Q: A helical methionine, flanked by alanine and phenylalanine, marks this site on a response regulator transcription factor from the Terrabacteria group. Here are the sequences.

Target: MRGEGKITVLVTDDHAMFAQGVVRSLQEEDDIVVVGTAGSVEESVAAARMHAPDVVLMDYELPDGTGVDAAERIKAELPETKVVMVTSYTDEGVLVRAIEAGCSGYVTKHKVIEEVVSAVRAAAAGEALISPAMLARLLPKLRPTKRGVGADLTSREIEVLSLLAEGLANQAIADKLVISVHTVRHHVQNIITKLQAHSKLEAVATAAREGIIRYP

Starting minibinder: SEREKAIKYLERSKRFYSEIIPYLEKRIKEVSSEKKRKLLILFLEDMKEGYKETKEALKRILQ

Predicted structure:
């Protein structure tokens, strides 16, 4: 389902009427296809396995567990699938667990109908959906990283990391470094791999904590 | 128990609907885009229906 020009989305929420409203908003867009809905952790994992969506919009509270549990399982099997938490809470513990599960970030549930289209597009493009200020607040709470991680980063990769930490999107980095956005994406993927991270967001957090970059 | 879990779930849902409905009512008045307003109105009606269903389910399970 990863076709040119179409972003595939799975919506996971146990409130059918809420999910219906989100689907309706997404269906107004020509570049987005909703491939299914799920109402539980188990349904979400099964649907993700079946459809391999580009983006999963994942509610935190589900009848059989949490959306973070589902995200961990999805990311383990489908590393290219982006998970965006849709949460009623800005509880820092939930956000820490989401980062550690490899989620791209979050959208608050009451703002979702207005923000979901841009969130889906940004997540599909590999962008982080958490502000630099919020990430800074969460950094002390993240689990420790392995000693020596990131020693193999090149000078160029460190330069890209520093711009990521400033909050620049991939296209803005490409413009600033006078390279293609394709090249920036390759650098970001290499950085993620070398830092043993599961998302751009986690990679930036790791780099900041290890002192590889200065974080605002 | 399964009954206690269901009650807790319905009470959380009721609280969610009670919070999002007034938020949406305010946003509908604030937005300038007619397209965006129409989407918000449809979403509000879905939330009101969900709220009604949740309250009815709570009434039945608590009898």
């Amino acid at each position: 389902m990863r076709g040119e020009g179409k972003i595939t989305v799975l919506v996971t929420d146990d409130h059918a009427m809420f999910a219906q409203g989100v689907v309706r908003s997404l269906q107004e867009e020509d570049d987005i296809v909703v491939v299914g809905t799920a109402g539980s952790v188990e349904e979400s994992v099964a649907a993700a396995r079946m459809h391999a969506p580009d983006v999963v919009l994942m509610d935190y509270e589900l009848p059989d567990g949490t959306g973070v549990d589902a995200a961990e399982r999805i990311k383990a099997e489908l590393p290219e699938t982006k998970v965006v938490m849709v949460t009623s809470y800005t509880d820092e513990g939930v956000l820490v667990r989401a980062i550690e599960a490899g989620c791209s970030g979050y959208v608050t549930k009451h703002k979702v109908i207005e923000e979901v289209v841009s969130a889906v597009r940004a997540a599909a493009a590999g962008e982080a959906l958490i502000s630099p200020a919020m990430l800074a607040r969460l950094l002390p709470k993240l689990r420790p990283t392995k000693r020596g991680v990131g020693a193999d980063l090149t000078s160029r990769e460190i330069e890209v990391l520093s711009l990521l930490a400033e909050g620049l999107a991939n296209q803005a980095i490409a413009d600033k470094l006078v390279i293609s956005v394709h090249t920036v994406r390759h650098h970001v993927q290499n950085i993620i791999t070398k830092l043993q991270a599961h998302s751009k967001l986690e990679a930036v957090a790791t780099a900041a904590r290890e002192g590889i970059i200065r974080y605002p | 128990s399964e009954r206690e879990k269901a009650i807790k779930y319905l009470e959380r849902s009721k609280r969610f609907y009670s919070e999002i409905i007034p938020y949406l009512e305010k946003r509908i008045k604030e937005v300038s885009s007619e397209k965006k307003r129409k989407l918000l109105i449809l979403f509000l009606e879905d939330m009101k229906e969900g709220y009604k269903e949740t309250k009815e389910a709570l009434k039945r399970i608590l009898q």

How does the binder sit?

A: Its first helix runs past the target's D14, H15 and H110, and its second past M17, G21 and R24. Both reach the target's F18. Every structure and every effect on binding here comes from computation, not experiment.

Q: Do the swaps F16G and Y23V reduce the binder's affinity for the target?

A: Yes, predicted affinity falls sharply, and no reliable pose emerges. In the starting binder's first helix, F16 rests against the target's F18 and K109, and Y23 against its H110. Removing both rings probably strips away too much contact surface.

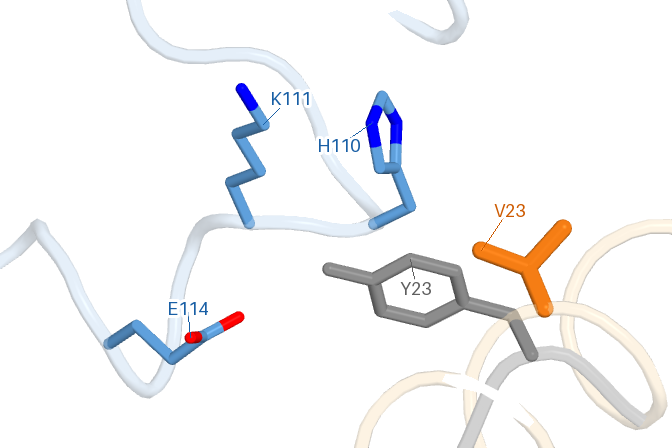
Y23V near the target's H110, K111 and E114, with the old side chain gray, the new one orange and target residues blue. These views use one predicted model apiece and draw its polar contacts as dashes; some don't hold up in repeat predictions, and the text doesn't count them.

Q: Is the R27P, K35Y, L42I variant worth pursuing for binding?

A: No, it is predicted to bind far worse, with its placement uncertain. Proline cannot keep R27's salt bridge to the target's E114 and may distort the first helix. On the second, K35 only grazes the target's E28 and L42 meets its R24, but their swaps can't be judged separately.

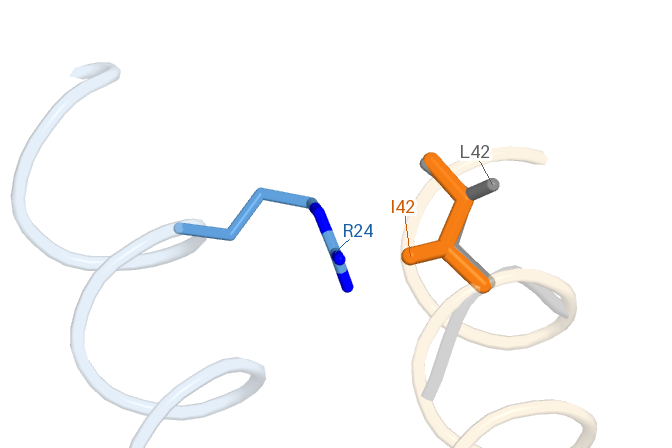
L42I by the target's R24, with the variant overlaid on the earlier pose.

Q: Do I20L, L40K and G50S make this binder stickier?

A: No, far less sticky in the model, which finds no dependable fit. Beforehand, the binder's I20 touches the target's H110, its L40 touches E114, and its G50 skims M17. Lysine could in principle pair with E114, so these contacts don't explain the loss.

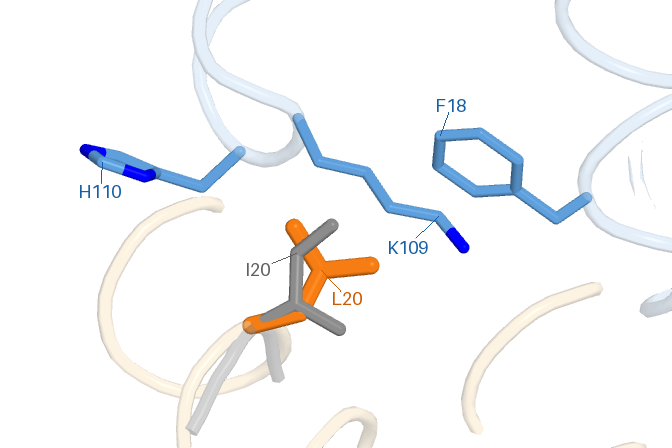
I20L beside the target's F18, K109 and H110.

Q: With I20V, K36R and D46E, would the binder hold on more firmly?

A: No, much less firmly by prediction, and the pose is unresolved. Valine offers the target's H110 less surface, while K36 hardly reaches its E114 to begin with. D46, on the second helix, meets the target's M17 and pairs with R24; a longer acid might fit awkwardly there.

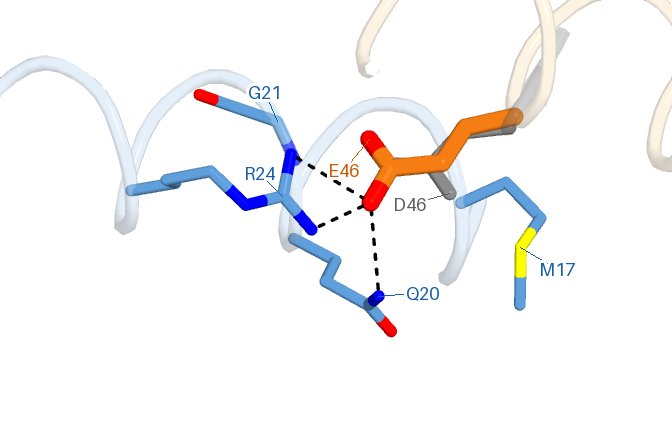
D46E among the target's M17, Q20, G21 and R24.

Q: Do D46A and M47S lower affinity?

A: Yes, computed affinity drops steeply, with no trustworthy pose. Alanine cannot form the salt bridge to the target's R24, and small, polar serine is probably a poor substitute for M47 against the target's greasy M17 and F18.

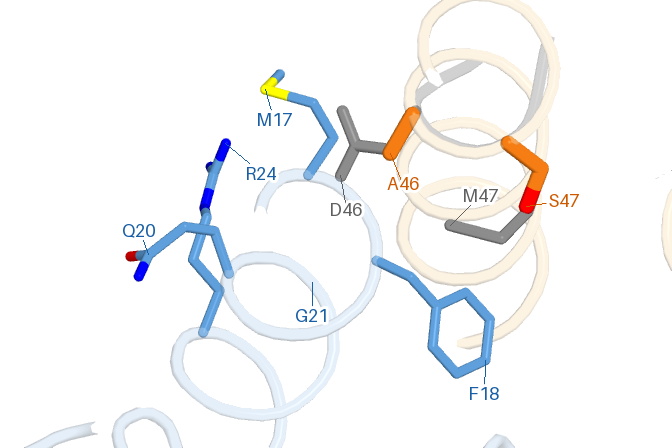
D46A and M47S facing the target's M17, F18 and R24.

Q: Is the I20Q, L42E variant worth pursuing?

A: Yes, it is predicted to bind far better and becomes the current lead. The binder's Q20 only brushes the target's K109 and H110. Its E42 lies against R24, as leucine does, but brings a complementary charge. Elsewhere, the binder's F16 gains the target's H15, and its Y17 meets M17 and hydrogen-bonds to that residue's backbone. Either swap could be responsible.

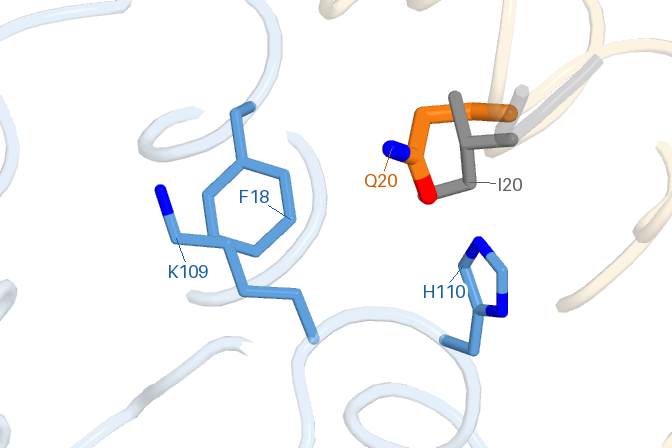
I20Q near the target's F18, K109 and H110.

Q: Do F16W, Q20R and E53D make the current lead stickier?

A: No, it is expected to be far less sticky, and no convincing pose appears. Tryptophan may crowd the space F16 fills between the target's H15, F18 and K109, and arginine puts positive charge near that lysine. The binder's E53 has only a faint contact with M17 to lose.

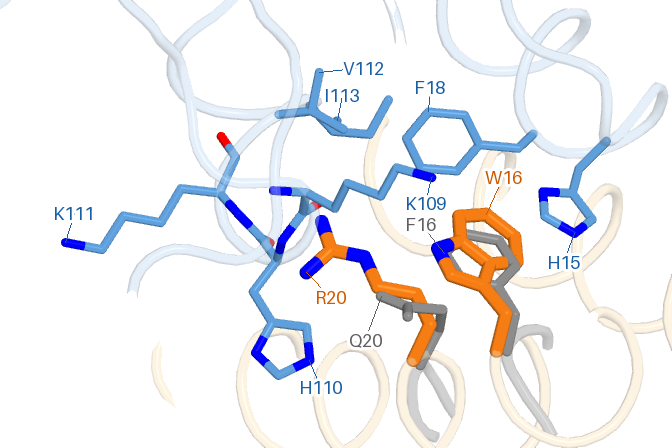
F16W and Q20R by the target's H15, F18, K109 and H110, overlaid on the earlier pose.

Q: Would S13Q and M47I give a firmer hold?

A: No, the modelled hold is weaker. On the first helix, glutamine trades serine's hydrogen bond with the target's H15 for one to the D14 backbone, though it still touches H15. On the second, isoleucine keeps the target's F18 but loses M17, perhaps for lack of methionine's reach.

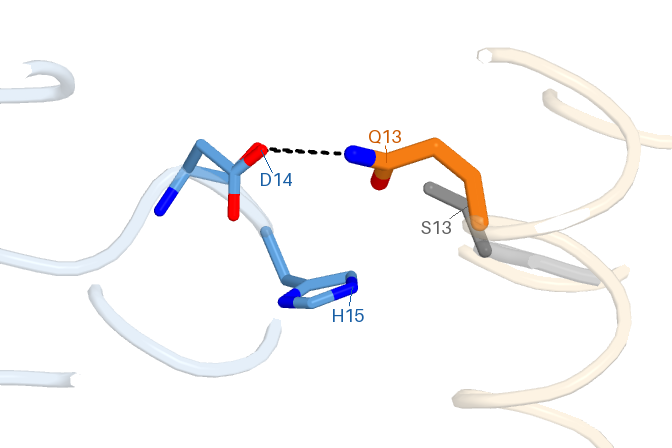
S13Q beside the target's D14 and H15.

Q: Do K36L, F43M and D46N reduce affinity?

A: No, predicted affinity rises, and these second-helix swaps join the current lead. L36 settles against the target's I113 and E114, where lysine makes little contact. M43 keeps the target's F18, G21 and I113 but lets go of V112. N46 gives up the R24 salt bridge and hydrogen-bonds to the M17 backbone. The binder's L39 also gains the target's S25, while its L40 loses E114. Closer nonpolar contact plausibly helps, though no swap is isolated.

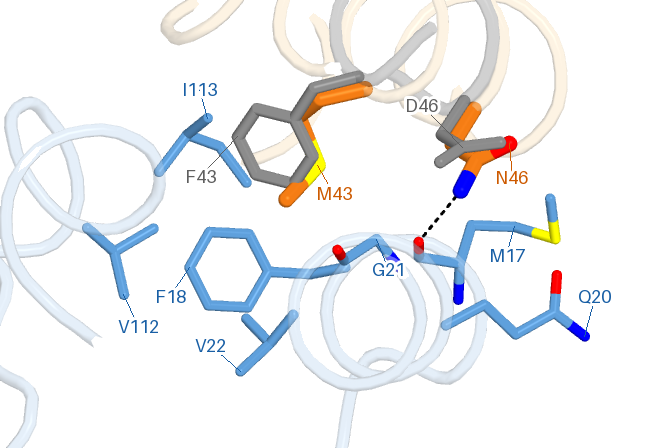
F43M and D46N among the target's M17, F18, G21 and I113.

Q: Is the Y9F, L36K, E42A variant promising for binding?

A: No, predicted binding is far worse, and the pose is in doubt. Phenylalanine lacks the hydroxyl that the binder's Y9 offers the target's D14. Lysine replaces the leucine against the target's I113, and alanine removes the salt bridge E42 now makes with R24. Any of these might contribute.

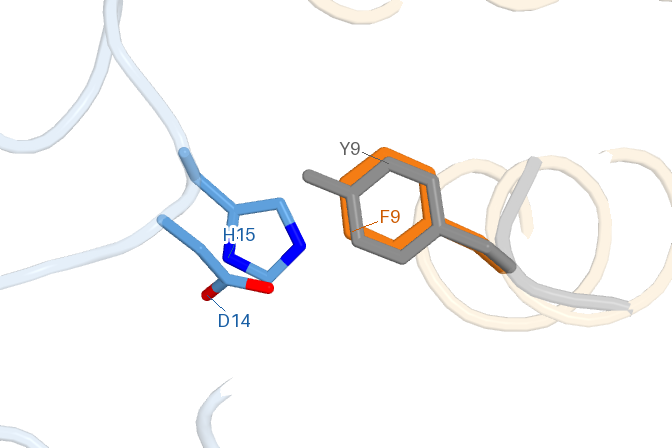
Y9F near the target's D14 and H15, overlaid on the earlier pose.

Q: Do Y17L, M47V and E49M make the binder stickier?

A: No, much less sticky by prediction. Y17 lies against the target's H15 and M17, whereas leucine makes no lasting contact. V47 loses M17 and scarcely reaches F18, while M49 touches M17 just as glutamate does. The binder's Y23 gains hydrogen bonds to the target's H110 backbone and E114, apparently too little to compensate.

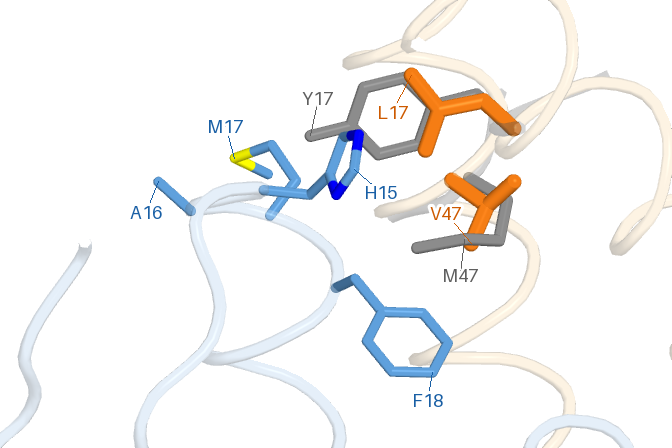
Y17L and M47V around the target's H15, M17 and F18.

Q: Would Y23L and M47F tighten the grip?

A: No, the computed grip is far looser, with no settled pose. Leucine removes the ring against the target's H110, and rigid phenylalanine may not fit along its M17 and F18 as flexible methionine does. Being hydrophobic seems insufficient at one or both positions.

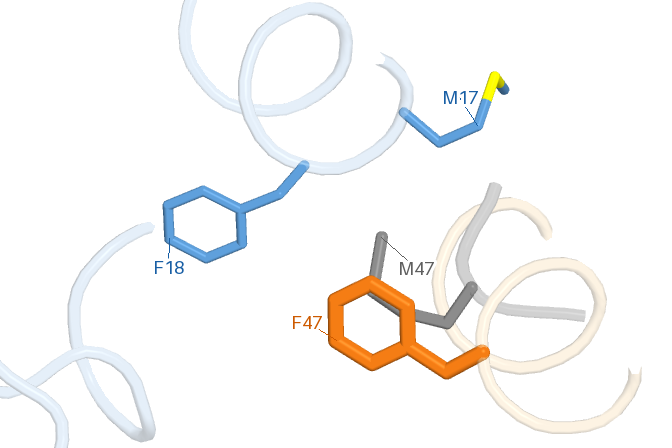
M47F against the target's M17 and F18.

Q: Do R12I and M43W cut affinity?

A: Yes, predicted affinity plunges, and the binder cannot be placed reliably. Isoleucine cannot keep the first helix's salt bridges from R12 to the target's D14 and E61. Tryptophan may be too bulky between the target's F18, G21 and I113, although phenylalanine fits there in the starting design.

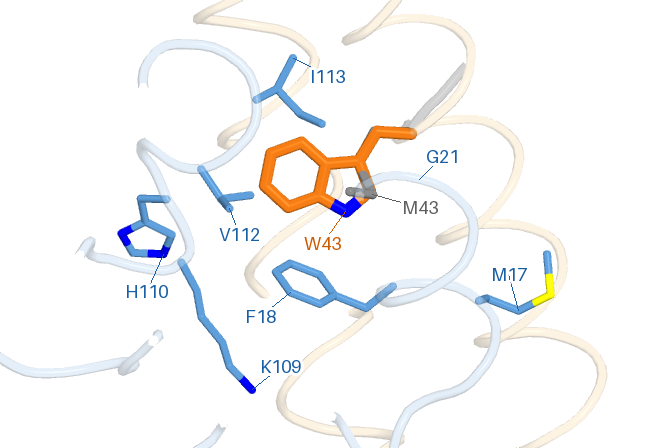
M43W among the target's F18, G21 and I113, overlaid on the earlier pose.

Q: Is the R12K, Y23S variant worth following up?

A: No, it is expected to bind far worse. Lysine keeps the salt bridge to the target's E61 but loses D14, perhaps because arginine's broader tip spans both. Serine only grazes the target's H110, and a new hydrogen bond from the binder's R27 to the H110 backbone doesn't rescue the variant.

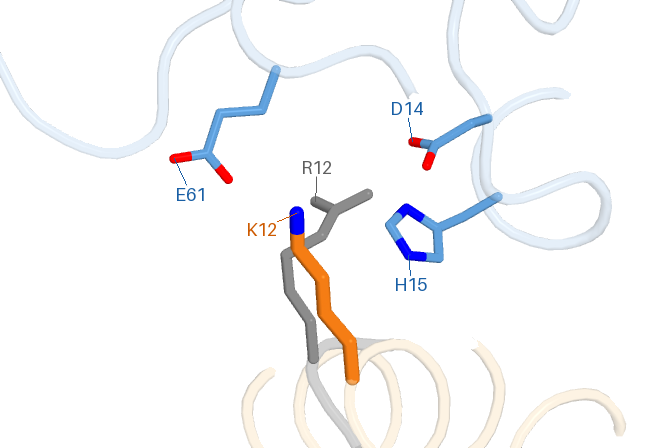
R12K near the target's D14, H15 and E61.

Q: Do Y9H and N46F add stickiness?

A: No, the binder is modelled as about equally sticky, so the current lead stays. H9 has no steady contact in place of tyrosine's bonds to the target's D14. F46 loses the backbone hydrogen bond but spreads across the target's M17, Q20 and G21. The changes may offset each other, or both may matter little.

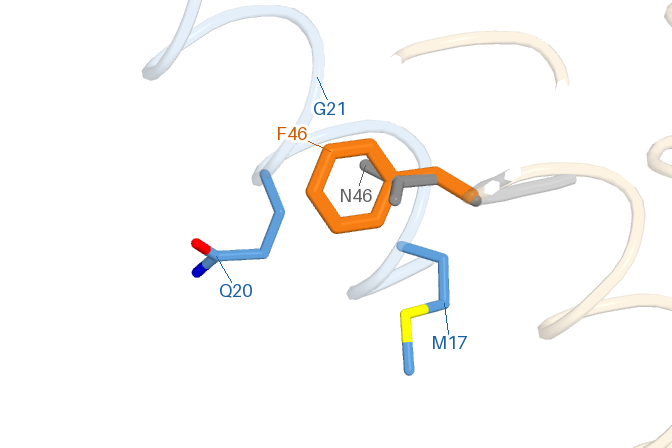
N46F over the target's M17, Q20 and G21.

Q: With Y9R and L39N, would the binder hold more firmly?

A: No, about as firmly as before in the prediction, and neither swap is kept. R9 also leaves the target's D14, despite the opposite charge. On the second helix, N39 exchanges leucine's contacts with the target's R24, S25 and E28 for a hydrogen bond to E28, and the binder's K35 loses E28. Y9's bonds again look dispensable.

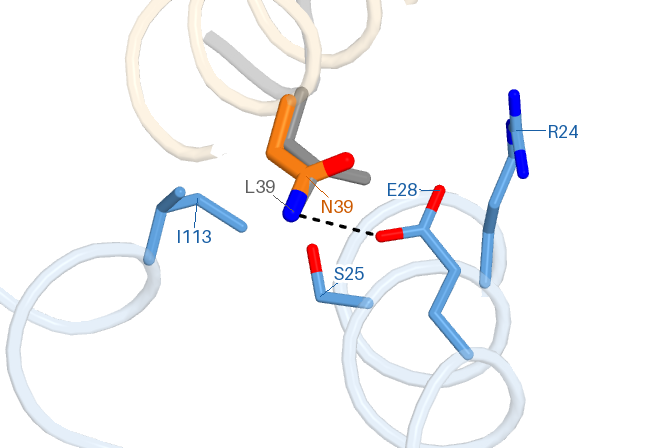
L39N beside the target's R24, S25 and E28.

Q: Which design is best overall?

A: The one carrying I20Q, K36L, L42E, F43M and D46N. It is predicted to bind far better than the start, with a confidently modelled interface.

Final binder: SEREKAIKYLERSKRFYSEQIPYLEKRIKEVSSEKLRKLLIEMLENMKEGYKETKEALKRILQ

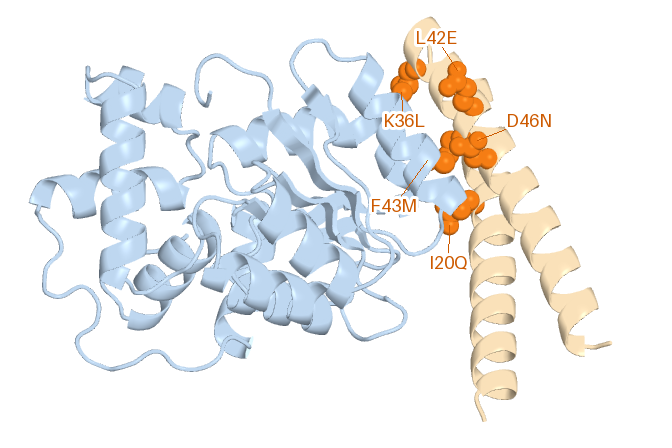
The final complex, with the target pale blue, the binder pale orange and side chains that differ from the start as orange spheres.

Q: What does this target want from a binder?

A: The predictions favor close nonpolar cover of the target's M17, F18 and I113, supplied by the binder's F16 and Y17, its flexible M43 and M47, and L36. They also favor a tyrosine at binder position 23 against the target's H110, and small, polar S13 by its H15. Around that core, charges are matched: the binder's R12 with the target's D14 and E61, R27 with E114, and E42 with R24. Binder position 20 accepts glutamine, and positions 9, 39 and 46 appear more forgiving.

The predictions argue against shrinking the binder's aromatics at 16, 17 and 23, putting tryptophan at 16 or 43, replacing M47 or R12, and placing proline in the first helix. Because swaps always come in groups, each single-position preference remains an inference.